Interviewer: The target is a winged helix-turn-helix domain-containing protein from Nocardioides.

Its sequence is: MWEVQDVRLDPSTRRVWRGADEVVLSRKEFDLVHALISRAGEIVTRDELMRDVWHTSFWSSSKTIDVHLGWVRRKLGDDTRRPTLITTIRGRGLRFEVSAPVHGRASV

The starting nanobody, numbered sequentially along its chain, is: DVQLQESGGGLVQAGGSLRLSCAASGSLSSDATLGWWRQAPGKEREFVARITFTGISKLADSVKGRFTISIDSAENTLALQMNRLKPEDTAVYYCFALGPGLYWGQGTQVTVSS

Computed backbone of the complex, before any changes:
């Protein structure tokens, strides 16, 4: 089980919570959150995510990641403009944030 | 629960070295990850390095070749050897443990003077 901010994720039951509320994720949405929360605060590259979540070494496109990230953000209640849970680091990858940024000076 | 205590920070001249230590107490899973964050004034917290009890490690690009992370599983201590320090490495360094929860200590100040 992983717990970062108010997100809890249990890989043995494949269950996820945001605060007190259980969130229902698809199989790939869960695997995406799991790969990120287990490396919280680290930038996980898109190549690493394709390998670890979609189990491919030879995919040339990561649009699947972006689609699933959009769904994950909505289901977890993360703001797509100023995310506090999962941040896109342009040219590098994705990061599950270890703490929410201070409002008015977001530096994600 | 897990308690973490950093030590080894201080003032050092550019080009010098420091070794940070982190004593961990409490229950960690065998698949836990230990590591270091740093935060400079006015900047966001930055990943520095992580290591598993099996020795699998990763360092941030900004410190590769200068920093080495290691763990003594018999003593539950984590170390960060910092060589060829630069003024840009000035920050509060936090030890962290992830698995299942995320824990970090109070931090230790590293100041690199030019």

Designer: Every structure and binding effect here is computed, and none is measured.

Interviewer: The first variant puts lysine in place of the binder's Ala32, a CDR1 residue with no steady target contact. Does that weaken predicted binding?

Designer: No, it strengthens it, and this becomes the working design. Lys32 makes no lasting contact either, but the binder's Thr33 now rests against target Trp2. In CDR3, Gly99 takes over from Pro100 in hydrogen bonding backbone to backbone with target Glu3, and Pro100 loses its packing against target Met1. The benefit seems indirect, perhaps from the loops resettling.

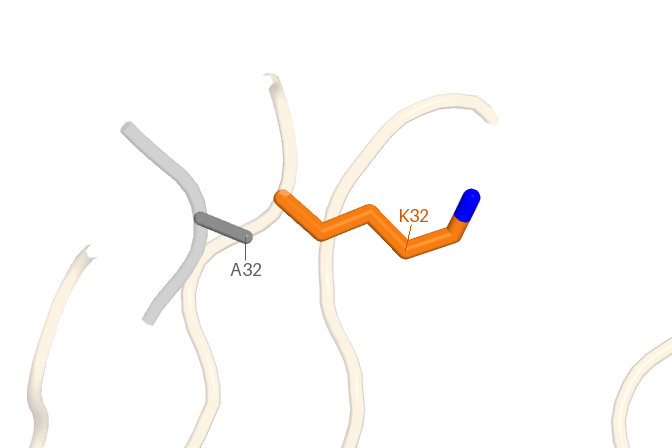
Lysine in place of Ala32, with the old side chain gray and the new one orange; target residues, blue in these close-ups, are too distant to appear. Each close-up shows one of several predicted models, with close polar atoms joined by dashes; the text counts only contacts that most of the models share.

Interviewer: Next come aspartate in place of Thr52 in CDR2 and arginine in place of Tyr103 in CDR3. Neither original residue holds on to the target. Is the modelled binder less sticky?

Designer: Yes, far less, so the pair is dropped. No reliable bound arrangement emerges, and I can't tell from this variant which change is responsible.

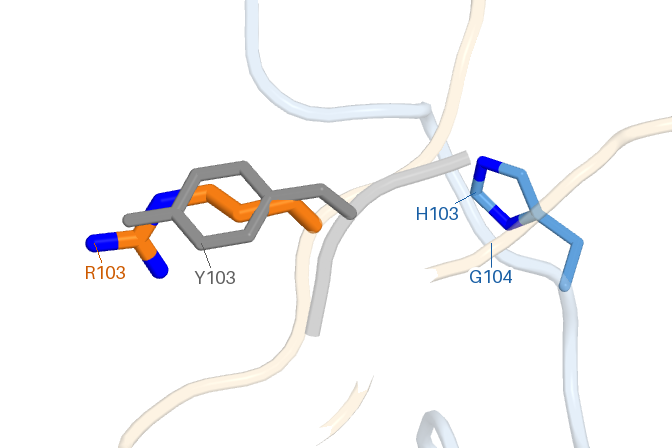
Arginine in place of Tyr103, with target His103 and Gly104.

Interviewer: Take histidine in place of Asp31, which grazes target Trp2, with threonine in place of Gly99, whose backbone bonds to target Glu3. Is that expected to enhance or reduce affinity?

Designer: To reduce it greatly, leaving the binder's placement uncertain. Glycine allows backbone angles that a branched threonine resists, which might disturb the bond, but the histidine could also contribute.

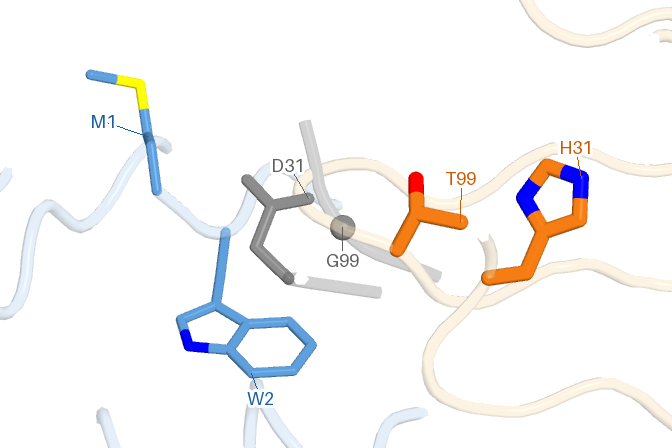
Threonine in place of Gly99 and histidine in place of Asp31, with target Met1 and Trp2.

Interviewer: Is aspartate in place of the non-contacting Thr52 favourable or unfavourable on its own?

Designer: Favourable in the prediction, and it joins Lys32 in the working design. Asp52 doesn't engage the target either, so the contacts leave the gain unexplained. It does cast suspicion on Arg103 in the earlier pair.

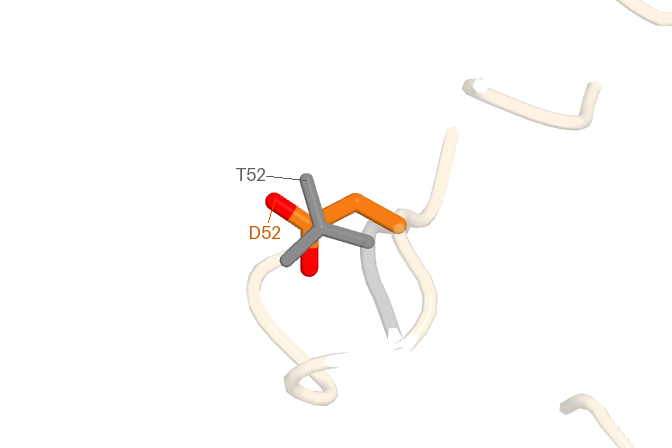
Aspartate in place of Thr52, with no target residue near enough to draw.

Interviewer: The binder's Pro100 now only brushes target Met1 and Glu3. Would alanine in its place make a stronger or weaker candidate?

Designer: Weaker, by the prediction, so proline stays. Ala100 lies against Met1 and forms a backbone hydrogen bond with it, yet that isn't enough. Losing proline's rigidity may cost more than those contacts return in this setting.

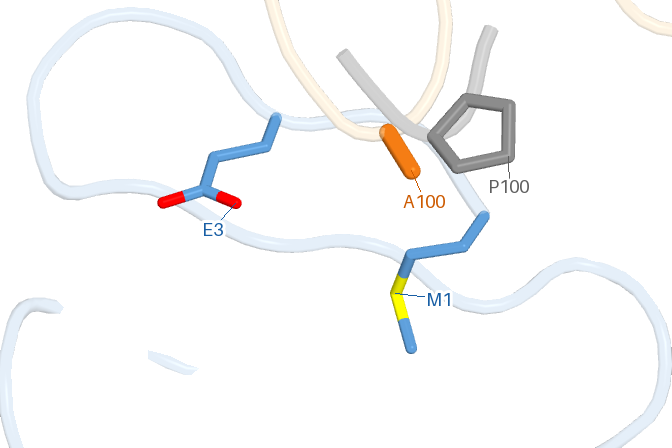
Alanine in place of Pro100, with target Met1 and Glu3.

Interviewer: Thr54 in CDR2 has no regular contact with the target. Does alanine in its place weaken computed binding?

Designer: Yes, greatly. Ala54 makes no steady contact, but the binder shifts, and the backbone bond to target Glu3 passes from Gly99 back to Pro100. Threonine may help shape CDR2, with consequences across the interface.

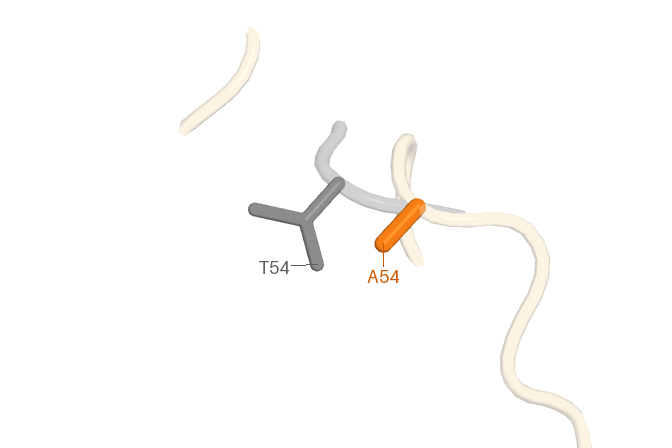
Alanine in place of Thr54, with no target residue within drawing range.

Interviewer: With glutamine in place of Gly101, a CDR3 residue that just skims target Glu3, does the binder become less sticky?

Designer: Much less, the prediction says, and it finds no convincing position on the target. The loop may need glycine's flexibility here, or lack room for a side chain.

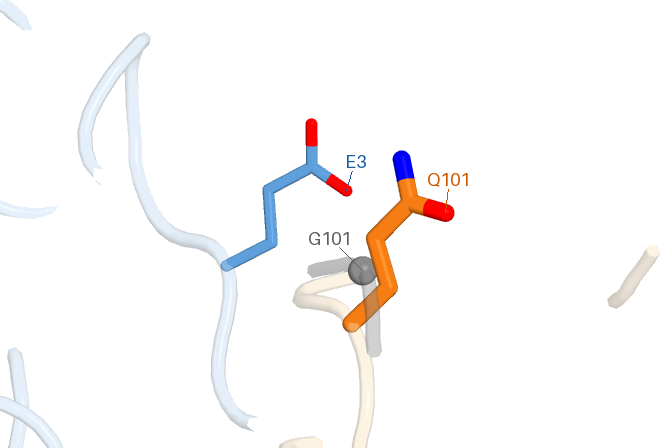
Glutamine in place of Gly101, with target Glu3.

Interviewer: The binder's Thr33 sits against target Trp2. Is serine in its place expected to enhance or reduce affinity?

Designer: To reduce it sharply. Ser33 no longer holds that contact. Serine keeps the hydroxyl but lacks threonine's methyl group, so that small nonpolar surface probably matters against the tryptophan ring.

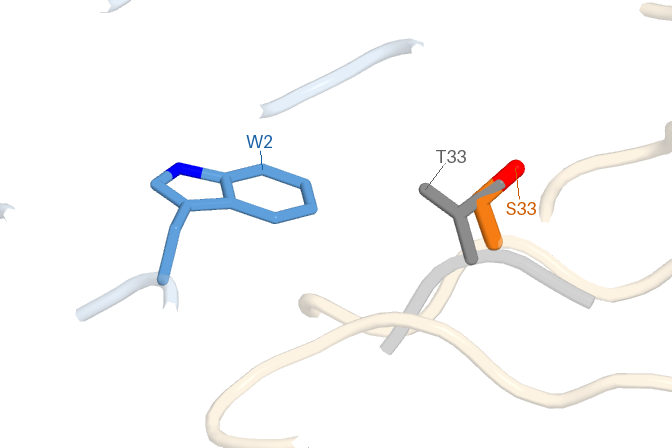
Serine in place of Thr33, with target Trp2.

Interviewer: How about lysine in place of Gly101, at that glancing contact with target Glu3: favourable or unfavourable?

Designer: Very unfavourable in the model, with no dependable complex. A positive charge might seem suited to a nearby glutamate, but lysine fares like glutamine, suggesting that backbone freedom or space matters more.

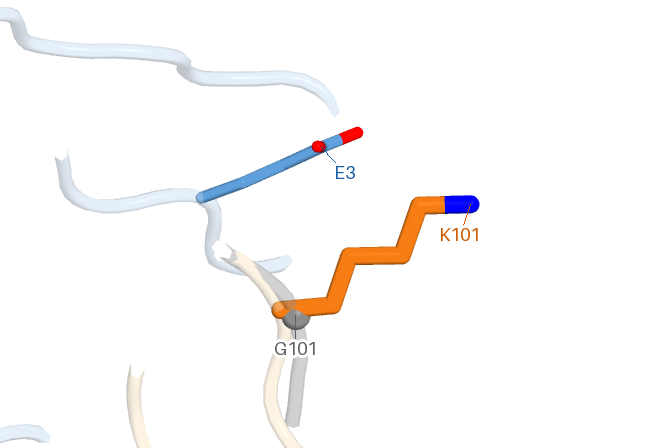
Lysine in place of Gly101, with target Glu3.

Interviewer: Now combine alanine in place of Pro100, which lightly meets target Met1 and Glu3, with arginine in place of the non-contacting Tyr103. A stronger or weaker candidate?

Designer: Far weaker, as computed. Ala100 bonds to the backbone of Met1, and the binder's framework Trp37 picks up target Gly41, while Arg103 finds no steady partner. Alanine alone costs less, so arginine appears to add harm, perhaps because tyrosine supports the base of CDR3.

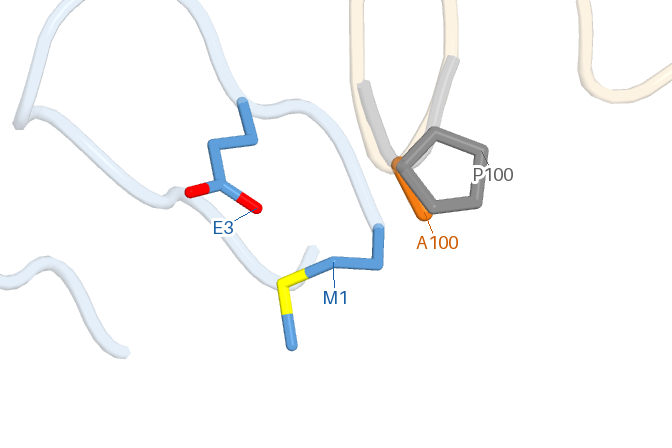
Alanine in place of Pro100, with target Met1 and Glu3.

Interviewer: Suppose threonine returns in place of Asp52, which makes no target contact, and serine goes in place of Gly99, the backbone partner of target Glu3. Does predicted binding weaken?

Designer: Yes, severely, and the docking becomes unreliable. Undoing a helpful change probably costs something, but earlier designs dock with Thr52, so I suspect the serine too.

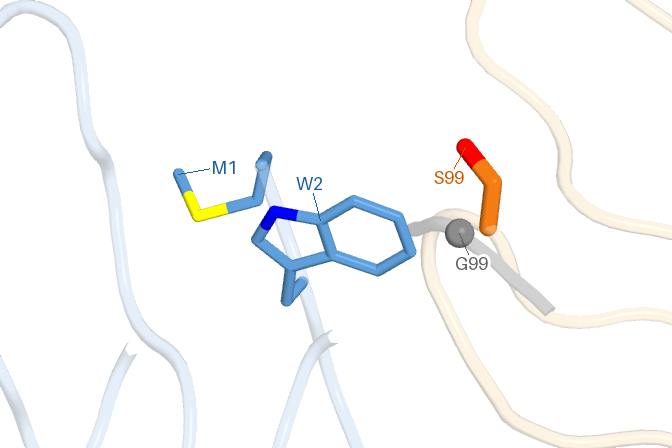
Serine in place of Gly99, with target Met1 and Trp2.

Interviewer: Arg50 in CDR2 forms a salt bridge with target Glu42 and leans on target Arg39 despite their like charges. Leu102 in CDR3 nestles against target Val98. With lysine in place of Arg50 and glycine in place of Leu102, is the binder less sticky?

Designer: It is predicted to be far less sticky, with no trustworthy placement. Lysine keeps the charge but lacks arginine's broad hydrogen-bonding tip, while glycine removes a hydrophobic side chain. Either could be responsible.

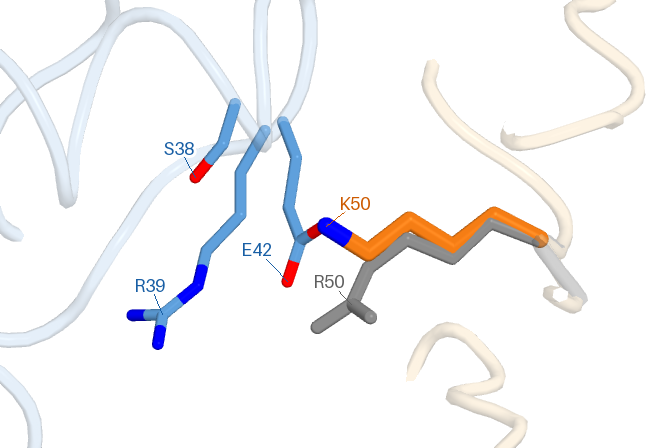
Lysine in place of Arg50, laid onto the earlier design's pose, with target Ser38, Arg39 and Glu42.

Interviewer: Lys58 in CDR2 lies along target Glu42 and forms salt bridges with it and with Glu48. Is leucine in its place expected to enhance or reduce affinity?

Designer: To reduce it drastically; the model can't settle on a complex. Leucine offers no charge to those glutamates, so the salt bridges look like an important anchor.

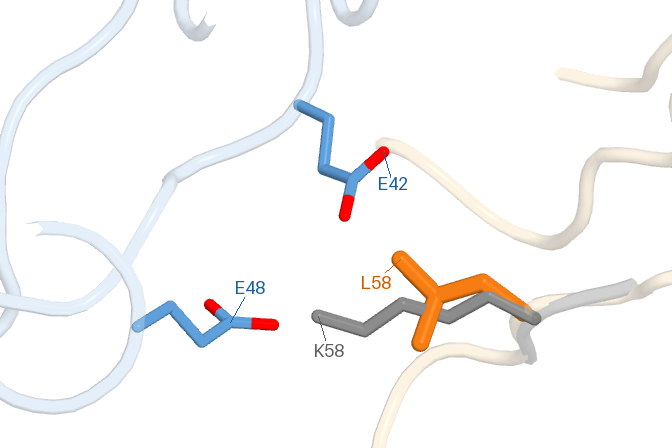
Leucine in place of Lys58, laid onto the earlier design's pose, with target Glu42 and Glu48.

Interviewer: Consider valine in place of Asp31, currently without a steady target contact, together with alanine in place of Pro100, at the fringe of target Met1 and Glu3. Favourable or unfavourable?

Designer: Predicted to be favourable, and both enter the working design. Ala100 again lies against Met1 and bonds to its backbone. Now the binder's Lys32 also rests on target Met1 and Trp2, and Gly101 gains a backbone bond to target Glu3. Val31 itself has no stable contact. Since alanine alone does worse, valine seems to tip the balance, perhaps by repositioning CDR1, though its effect without alanine is unknown.

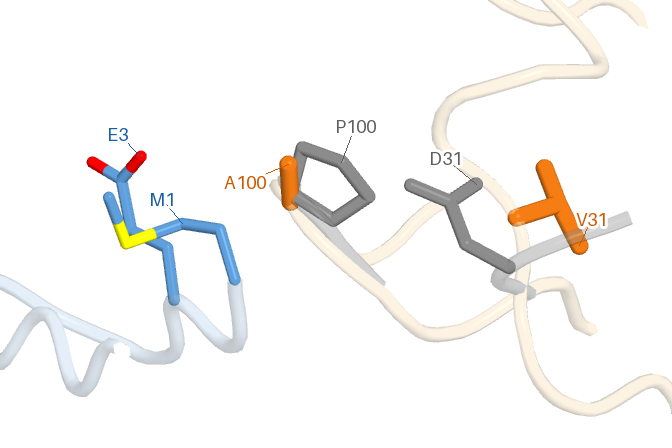
Alanine in place of Pro100 and valine in place of Asp31, with target Met1 and Glu3.

Interviewer: Gly99 still bonds to the backbone of target Glu3. Would tyrosine in its place give a stronger or weaker candidate?

Designer: A far weaker one, computationally, with no credible binding arrangement. An aromatic ring might seem a match for nearby target Trp2, but it probably crowds or distorts the loop.

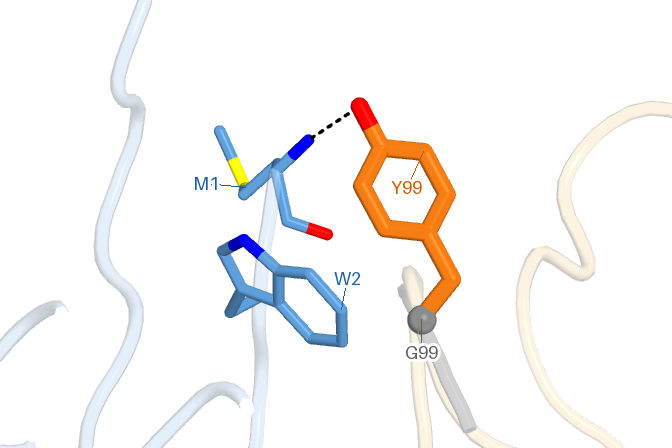
Tyrosine in place of Gly99, with target Met1 and Trp2.

Interviewer: Leu98 in CDR3 presses against target Trp2. Does isoleucine in its place weaken modelled binding?

Designer: Yes, by a wide margin. Ile98 still meets Trp2, but the binder's Gly101 loses its backbone bond to target Glu3. Isoleucine branches closer to the backbone, which may nudge the loop out of alignment despite its similar greasiness.

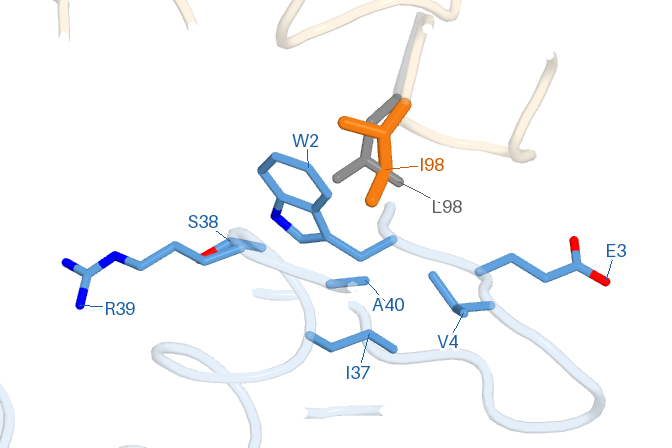
Isoleucine in place of Leu98, with target Trp2 to Val4 and Ile37 to Ala40.

Interviewer: With only serine in place of Gly99, at its backbone link to target Glu3, does the binder become less sticky?

Designer: Far less in the prediction, and its position is unresolved. Even a small side chain is poorly tolerated. Together with the threonine and tyrosine variants, this suggests the position needs glycine itself.

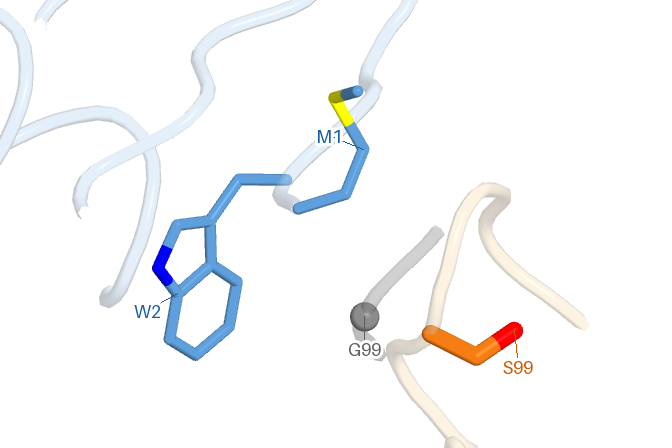
Serine in place of Gly99, laid onto the earlier design's pose, with target Met1 and Trp2.

Interviewer: Is proline in place of Leu98, the CDR3 side chain against target Trp2, expected to enhance or reduce affinity?

Designer: To reduce it heavily, with no well-defined complex. Proline shortens the side chain's reach and constrains the backbone. As with isoleucine, being nonpolar seems insufficient without leucine's shape.

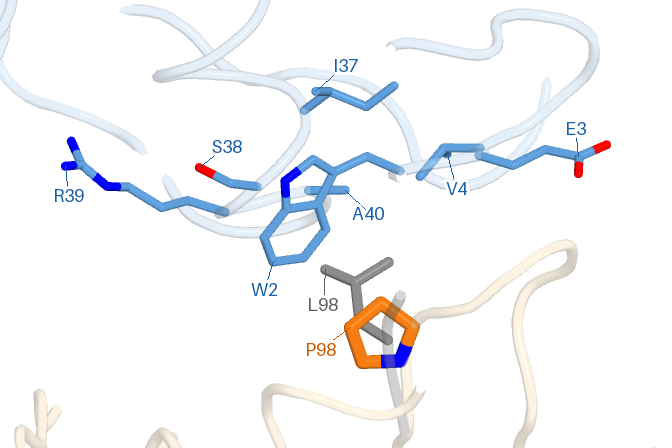
Proline in place of Leu98, laid onto the earlier design's pose, with target Trp2 to Val4 and Ile37 to Ala40.

Interviewer: Which design comes out best overall?

Designer: The one carrying Val31, Lys32, Asp52 and Ala100. Its predicted binding is far better than the starting nanobody's, though confidence in its interface is only moderate.

Its sequence is: DVQLQESGGGLVQAGGSLRLSCAASGSLSSVKTLGWWRQAPGKEREFVARIDFTGISKLADSVKGRFTISIDSAENTLALQMNRLKPEDTAVYYCFALGAGLYWGQGTQVTVSS

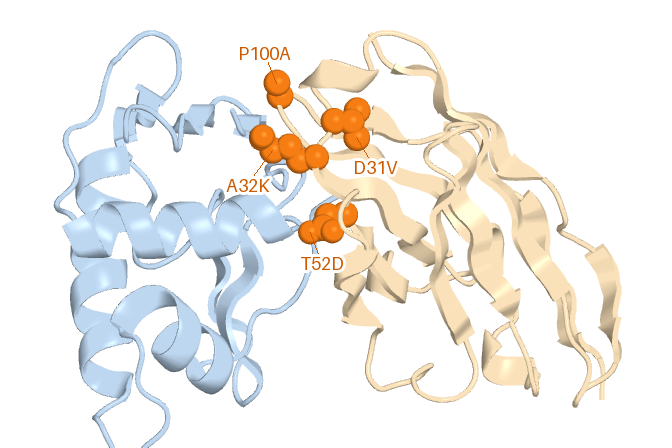
The whole final complex, with the target pale blue, the binder pale orange and the side chains that differ from the start as orange spheres.

Interviewer: What does this target want from a binder?

Designer: The predictions favour a CDR3 that pairs backbone to backbone with the start of the target chain, with Gly99 and Gly101 bonding to target Glu3, and Ala100 to target Met1. Keep both glycines, and take alanine at 100 together with Val31. Target Trp2 suits nonpolar surface from the binder's Leu98 and Lys32, and threonine is preferred to serine at 33.

Elsewhere, the binder's hydrophobic Trp37 and Leu102 cover target Val98, and its Phe47 lies against target Glu42. The charges are complementary: binder Lys58 pairs with target Glu42 and Glu48, binder Arg50 with target Glu42, and binder Glu44 with target Arg95.

The predictions argue against removing the charge at 58, reshaping Leu98 or putting arginine at 103. They also favour Asp52 and Thr54, so a binder position shouldn't be treated as free just because it makes no contact.